Nanobody design against a Syntrophotalea rhodanese domain-containing protein

The nanobody covers a patch of helices and loops on a rhodanese domain-containing protein from Syntrophotalea, where arginines and glutamates lie beside a few hydrophobic side chains. Structures and binding effects are all computational predictions, with no experimental measurement behind them.

Target sequence: MLLFVLLLGLSTSCNATGYLNQPLTNALVGSGITIVDIRTEGEWRETGVVPGSLLMTFFRLDRSYDLEGFVAELSKHVENGDDVALLCRRGNRSAKLAALLSKRGFTSITNITGGISLAEGNAVQLVAYPSVP

Starting nanobody: EVQLVESGGGTVQPGGSLRLSCEVSGTTFIIFGMGWDRQAPGKQRELVATISDTGETYYADSVKGRFAISRDKDKNTVYLEMNNLKPEDTAVYYCDVILDGSSDPDWGDSWGQGTQVTVSS

Predicted structure:
């Protein structure tokens, strides 16, 4: 009866080898999760950025990426067990990185499905890049 | 279905110029990047140039200063202006796009049939 409800409440989401999927919402932004915006600088200038997000380009114009360098830089800001959400334009670049990071010991990765393109529809405010001090 | 139509290839003498174009159609996805690869007979395919949807560019060292990539956002068209052409530029040139809705994590999601560039020695 009531114990059955508690068992449903104990179901955990994706674990060590996977990642979670959530859209960009004010609830996500306000949760204290570290948001990493992996788009290019040109994209940041075009749209603005989510306030407080880490701005760390992953996919380069020469069609390469440096996973080891990205992990090293990310590790300056978070521990492997910390909650991290990855943000790109529409969720595709960030989904690839989420899979790669989950294989590297990051146990609480969220891919932001729909990317930053959902900001306006979900009333998530963006700030200009570069921001004025 | 994505369609890529390359054009503008041909035969020129060393030092000549050509302008390639590629029109992309058949997709509702946002085009994240566009570019050109080339493949000479018996050689591996190599990246020549790319341009992002925000206008940022990349060039292979072998073409820097001689080639210029540009795009027309309104027509989903990418151009490659090739100047001071050399015999080693002889290859089939392929247009390439990266779609921001693609599930393929590797670049080069779609390639056209290519256009032949021949620089006679």
């Amino acid at each position: 009866m009531l114990l059955f409800v508690l068992l449903l409440g104990l179901s955990t989401s994706c674990n060590a080898t996977g990642y979670l999927n959530q859209p960009l919402t004010n609830a996500l932004v306000g949760s204290g999760i570290t948001i990493v915006d992996i788009r290019t600088e040109g994209e940041w200038r075009e749209t603005g950025v989510v306030p407080g997000s880490l701005l760390m380009t992953f996919f380069r114009l020469d069609r390469s990426y440096d996973l080891e360098g990205f992990v090293a830089e990310l590790s300056k800001h978070v521990e492997n067990g910390d909650d991290v959400a990855l943000l790109c334009r529409r969720g595709n670049r960030s989904a690839k990185l989420a899979a790669l990071l989950s294989k590297r010991g990051f146990t609480s990765i969220t891919n932001i499905t729909g990317g930053i393109s959902l900001a306006e529809g979900n009333a998530v405010q963006l700030v200009a890049y570069p921001s004025v001090p | 279905e994505v369609q890529l139509v390359e054009s503008g290839g041909g035969t020129v003498q060393p030092g000549g110029s050509l302008r390639l174009s590629c029109e992309v159609s058949g997709t509702t996805f946002i085009i994240f990047g566009m570019g050109w690869d080339r493949q000479a007979p018996g050689k591996q395919r190599e990246l020549v140039a790319t341009i992002s949807d925000t206008g940022e560019t990349y060039y292979a060292d072998s073409v820097k200063g001689r080639f210029a990539i540009s795009r027309d956002k309104d027509k989903n068209t990418v151009y490659l202006e090739m100047n001071n052409l050399k015999p080693e530029d002889t290859a089939v040139y392929y247009c390439d796009v990266i779609l921001d809705g693609s599930s393929d994590p590797d670049w080069g999601d779609s390639w056209g049939q290519g256009t032949q560039v021949t620089v006679s020695s």

Numbering is sequential along each chain, not by an antibody scheme. All mutations are in the binder. Each mutant is compared with the template, the best design up to that point.

1. D104→G removes a CDR3 aspartate that has no lasting contact with the target. Where this mutation is made, predicted affinity climbs, and the mutant becomes the template. The glycine grazes target N92 and R93, binder D100 gains a hydrogen bond to N92, and binder P105 leaves target K96. Shedding an unpaired acid may let the loop settle more favorably.

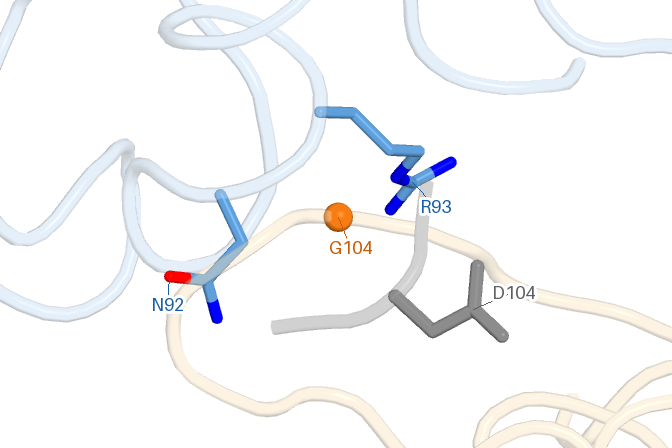
D104→G near target N92 and R93, with the old binder overlaid on the new pose, the old side chain gray, the new residue orange and target residues blue. Each close-up shows one of several predicted models, with close polar atoms joined by dashes; some don't hold up in repeat predictions, and the text doesn't count them.

2. Y58→M replaces a CDR2 ring that lies against target L61 and D62. If it were made, binding would probably be compromised. The mutant cannot be placed on the target with confidence. A flexible methionine may be a poor substitute for a broad, rigid face against this loop.

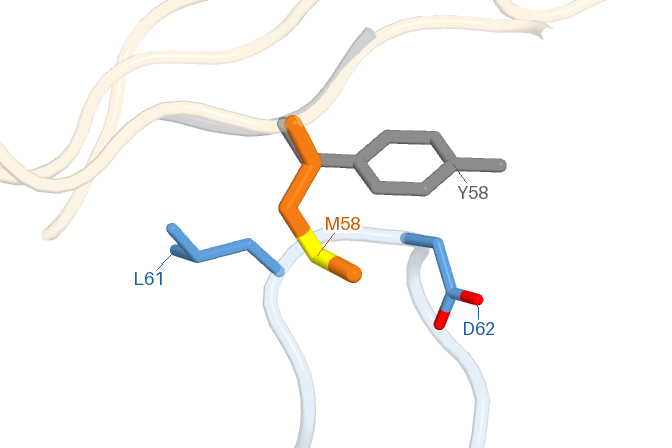
Y58→M with target L61 and D62.

3. E56→D shortens a CDR2 acid that hydrogen-bonds to target T40 and the backbone of G42, against which it also rests. The mutant's predicted affinity matches the template's. The aspartate forms a salt bridge with target R45 instead, which plausibly offsets the lost bonds. The template keeps E56.

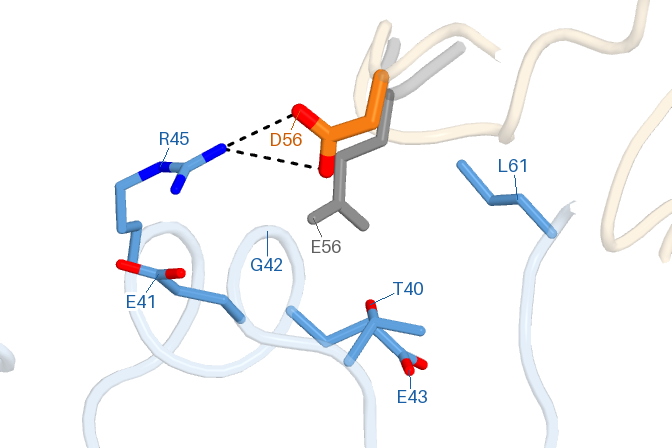
E56→D with target T40, E41, G42, E43, R45 and L61.

4. P105→A removes a CDR3 proline that sits against target F59 and R93. This is expected to weaken the complex. No reliable binding arrangement emerges, so any reason is tentative, but alanine offers neither proline's backbone restraint nor much hydrophobic surface.

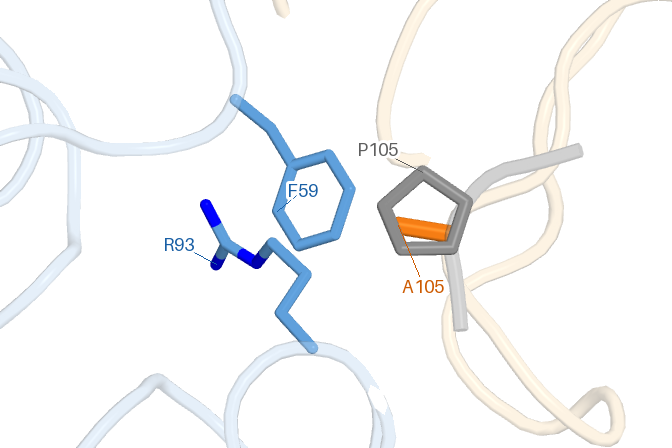
P105→A with target F59 and R93.

5. D96→G and P105→I come together in CDR3, where D96 leans on target R63 and forms a salt bridge with it, and P105 meets target F59 and R93. The resulting complex is likely far tighter, and both mutations enter the template. G96 makes no persistent contact, while I105 keeps the proline's partners. Binder W111 now reaches R63, and binder F32 gains contact with target E43 and R89. Isoleucine may cover F59 better, or losing the aspartate may make room around R63; this mutant cannot separate the two.

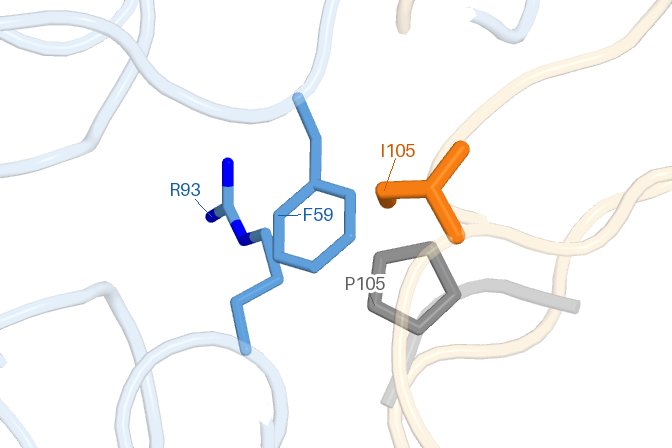
P105→I with target F59 and R93.

6. G104→D puts the aspartate back where glycine just brushes target N92. Predicted affinity is diminished. The acid again finds no stable partner, which supports the inference that its charge is a burden here.

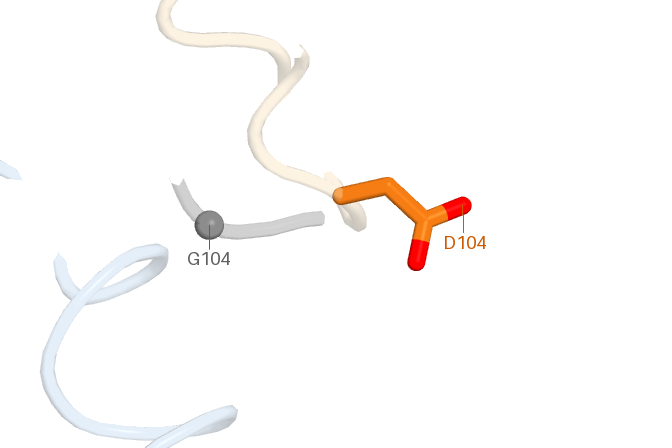
G104→D, with the old binder overlaid on the new pose and no target residue near enough to draw.

7. T54→M and W107→Q alter a CDR2 threonine nestled against target G42, E43 and E46 and a CDR3 tryptophan resting on target R63. With both made, predicted affinity slips. M54 keeps the same neighbors, but Q107 only skims R63. Binder I98 gains contact with R63 and binder D106 pairs with target K96, while binder F32 loses E43. Either a poorer fit at 54 or reduced cover of the arginine could be responsible.

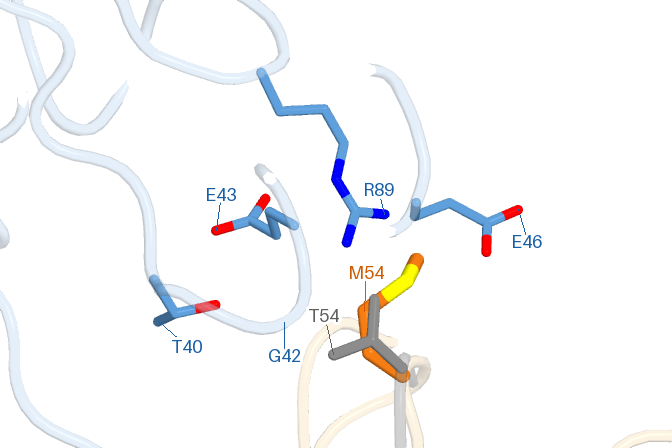
T54→M with target T40, G42, E43, E46 and R89.

8. T54→A trims the threonine lying against target G42, E43 and E46. Binding would probably be severely compromised. Alanine reaches only G42, and binder F32 loses target R89. Binder D53 now sits close to the like-charged target E46, and a new salt bridge from binder K73 to E46 does not appear to compensate. Threonine probably has a suitable size and polarity to fit against this acidic helix.

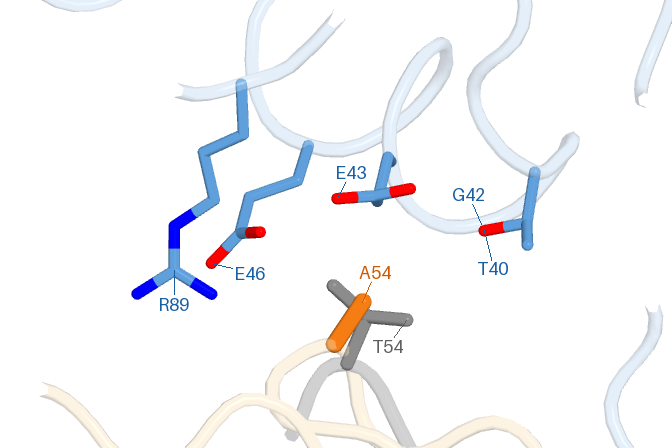
T54→A with target T40, G42, E43, E46 and R89.

9. D53→S removes the CDR2 acid that forms a salt bridge with target R89. Modelled affinity is sharply decreased. Serine hardly reaches R89, binder F32 loses target E43 and R89, and binder T54 also loses E43. The charge pair seems to hold the neighboring contacts in place as well as contributing its own attraction.

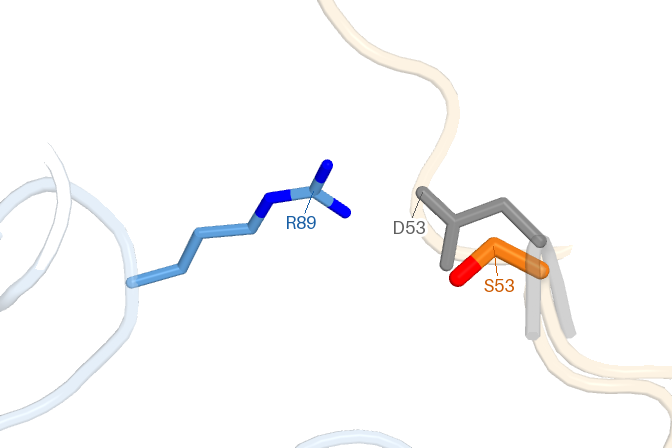
D53→S with target R89.

10. W107→R exchanges the tryptophan on target R63 for a positive side chain. This is expected to weaken the complex greatly. R107 makes no sustained contact. Binder I98 gains R63, but binder L47 loses it and binder F32 loses target R89. In this template, R63 probably depends on the ring for cover, and a second arginine may be repelled.

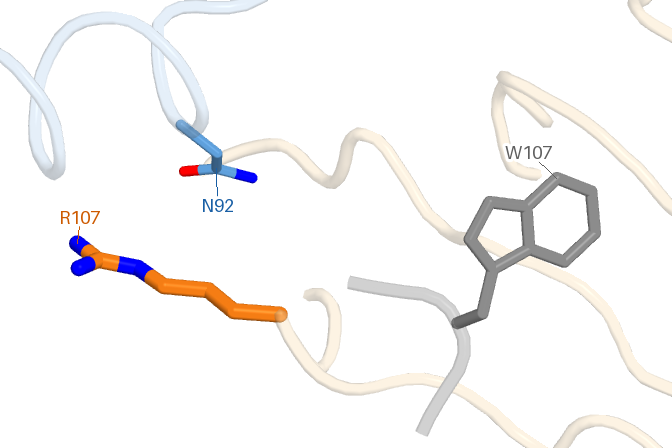
W107→R with target N92, the old binder overlaid on the new pose.

11. T54→A and G96→D combine trimming the threonine at target G42, E43 and E46 with restoring an acid where glycine has no steady partner. The complex is likely far looser than the template's. D96 regains its salt bridge to target R63, while binder W111 loses that residue. As in mutant 8, A54 touches only G42, binder D53 nears E46 and binder F32 loses target R89. T54→A alone already gives a large predicted loss, and the restored bridge does not rescue it.

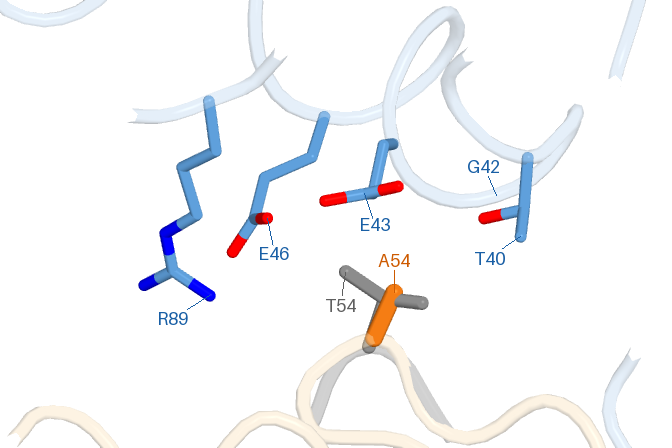
T54→A, in the mutant also carrying G96→D, with target T40, G42, E43, E46 and R89.

12. G33→L adds a side chain at a CDR1 position with no regular target contact. Predicted affinity is improved, and this mutant becomes the template. Leucine fits against target L61 and R63, probably filling vacant space beside the target's leucine and the arginine's hydrocarbon stem. Binder I30 gains target R89, F32 shifts from target E43 and R89 to T40, and I98 takes over from L47 against R63.

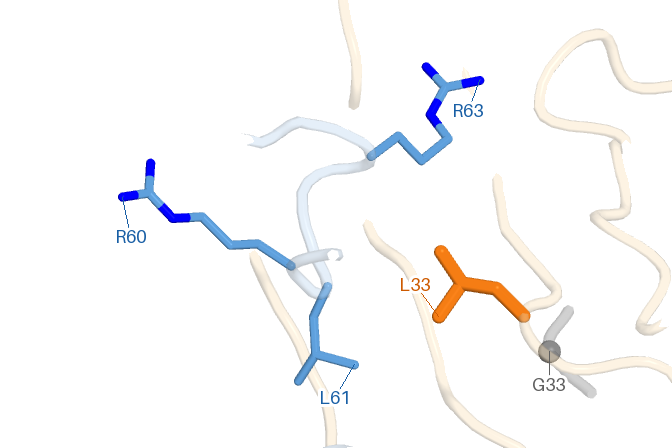
G33→L with target R60, L61 and R63.

13. W107→S removes a ring that now touches both target F59 and R63. Where this mutation is made, predicted affinity is preserved. Serine keeps no hold on the target, and binder L47 returns to R63. With L33 covering that arginine, the tryptophan may be redundant. The template is unchanged.

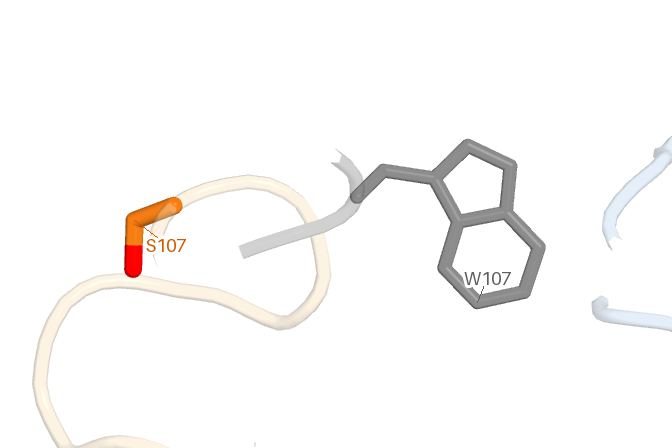
W107→S, with the old binder overlaid on the new pose and no target residue within drawing range.

14. S103→G and W107→R change a CDR3 serine with no lasting contact and the tryptophan on target F59 and R63. If both were made, binding would probably be about the same. Neither new residue engages the target steadily. The contrast with mutant 10 suggests that L33 buffers the loss of the ring, although S103→G could contribute. Neither mutation is kept.

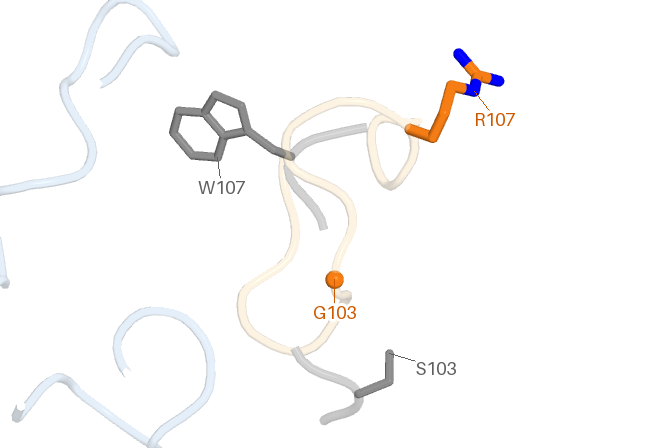
W107→R and S103→G, with the old binder overlaid on the new pose and no target residue close enough to show.

15. G96→D and W107→R replace a glycine without a target partner and the same tryptophan on target F59 and R63. Computed affinity is comparable to the template's, which stays as it is. D96 bridges to R63 and R107 finds no partner. Arginine at 107 is thus tolerated alongside a different second mutation, again pointing to L33. The salt bridge brings no evident net gain.

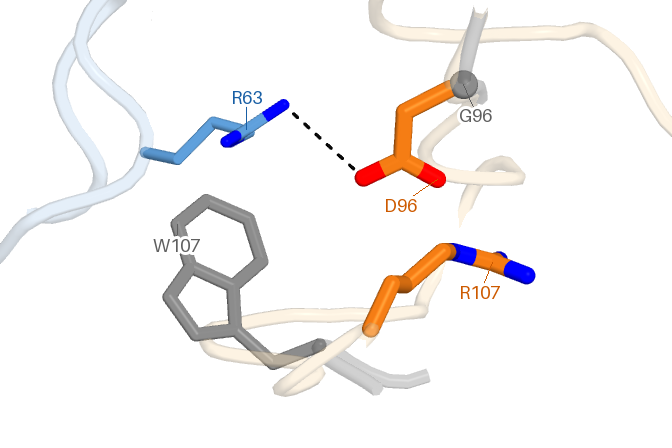
W107→R and G96→D with target R63, the old binder overlaid on the new pose.

16. G104→L puts bulk where glycine lightly touches target N92. This is expected to leave the complex essentially unchanged, and the template keeps glycine. Leucine makes no stable contact, and binder D53 moves near the like-charged target E46. Since leucine is accepted, the benefit in mutant 1 more likely comes from losing aspartate than from glycine's flexibility, though the templates differ.

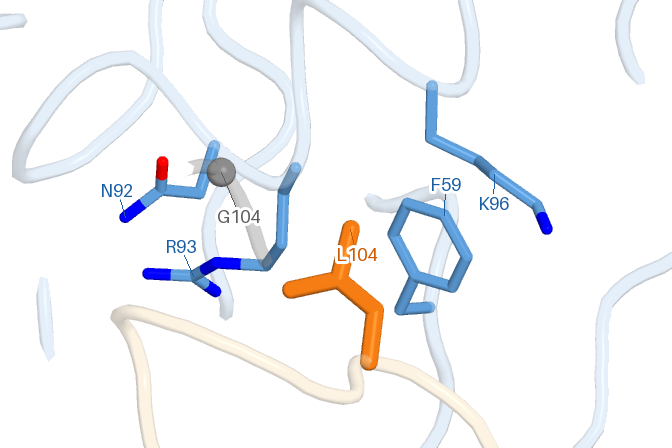
G104→L with target F59, N92, R93 and K96, the old binder overlaid on the new pose.

17. L33→G and G101→E remove the leucine against target L61 and R63 and add an acid at a CDR3 glycine whose backbone hydrogen-bonds to target N92. The complex is likely much looser. E101 keeps the backbone bond, but G33 loses the leucine's contacts and the binder shifts position. Binder I30, F32 and T54 lose target R89, T40 and E43 respectively, while binder L47 regains R63. Undoing mutant 12 probably explains part of the loss, and the glutamate may add to it.

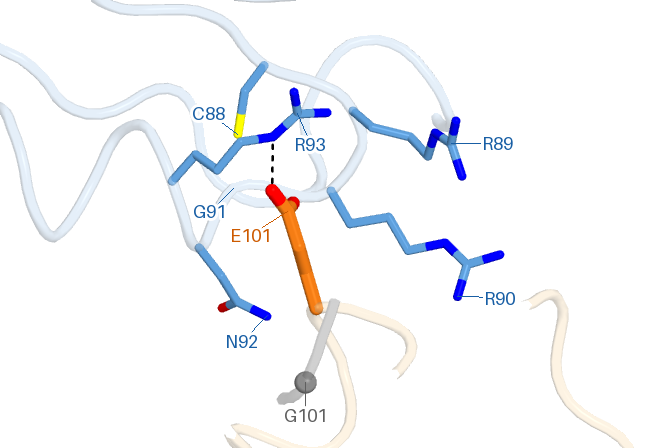
G101→E with target C88, R89, R90, G91, N92 and R93.

18. I105→P restores proline where isoleucine lies against target F59 and R93. Predicted affinity is retained, and the template keeps I105. Proline has no steady contact here and binder W107 loses target R63. Binder L47 gains R63 and D100 forms a salt bridge with target R89, while D53 nears the like-charged E46. These shifts may balance out, and they leave the credit for mutant 5 unresolved.

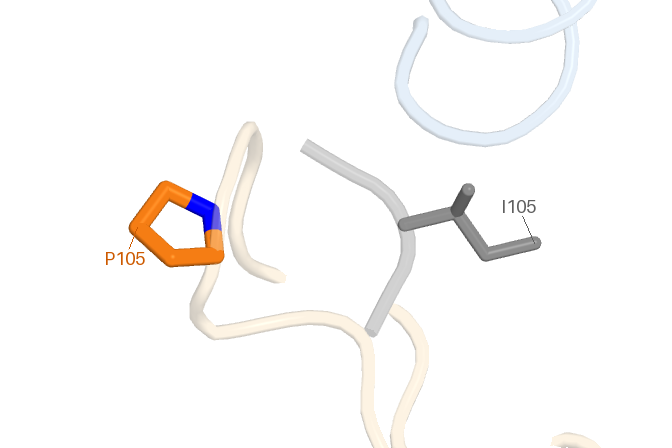
I105→P, with the old binder overlaid on the new pose and no target residue near enough to include.

The best design overall is mutant 12, which carries G33→L, D96→G, D104→G and P105→I. It is predicted to bind far better than the starting nanobody, with a confidently modelled interface.

Final sequence: EVQLVESGGGTVQPGGSLRLSCEVSGTTFIIFLMGWDRQAPGKQRELVATISDTGETYYADSVKGRFAISRDKDKNTVYLEMNNLKPEDTAVYYCGVILDGSSGIDWGDSWGQGTQVTVSS

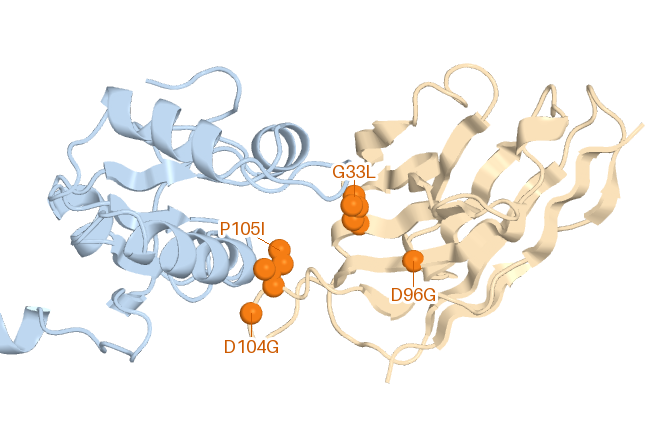
The final complex, with the target pale blue, the binder pale orange and side chains that differ from the start as orange spheres.

The predictions favor a binder anchored through CDR2: an acid at 53 for target R89, threonine at 54 against the G42, E43 and E46 helix, and tyrosine at 58 over target L61 and D62. Either glutamate or aspartate serves at 56. They also favor hydrophobic cover for target L61 and R63, supplied by leucine at 33, with binder I98, W107 and W111 also lying against the arginine. Binder D37 pairs with R63, and a further acid at 96 shows no clear benefit. In the final model, binder D100 and the backbone of G101 hydrogen-bond to target N92, and I105 meets target F59 and R93, though proline does about as well there.

The predictions argue against alanine at 54 or 105, serine at 53, methionine at 58 and aspartate at 104. W107 appears dispensable only when L33 is present, so its replacement is best avoided otherwise.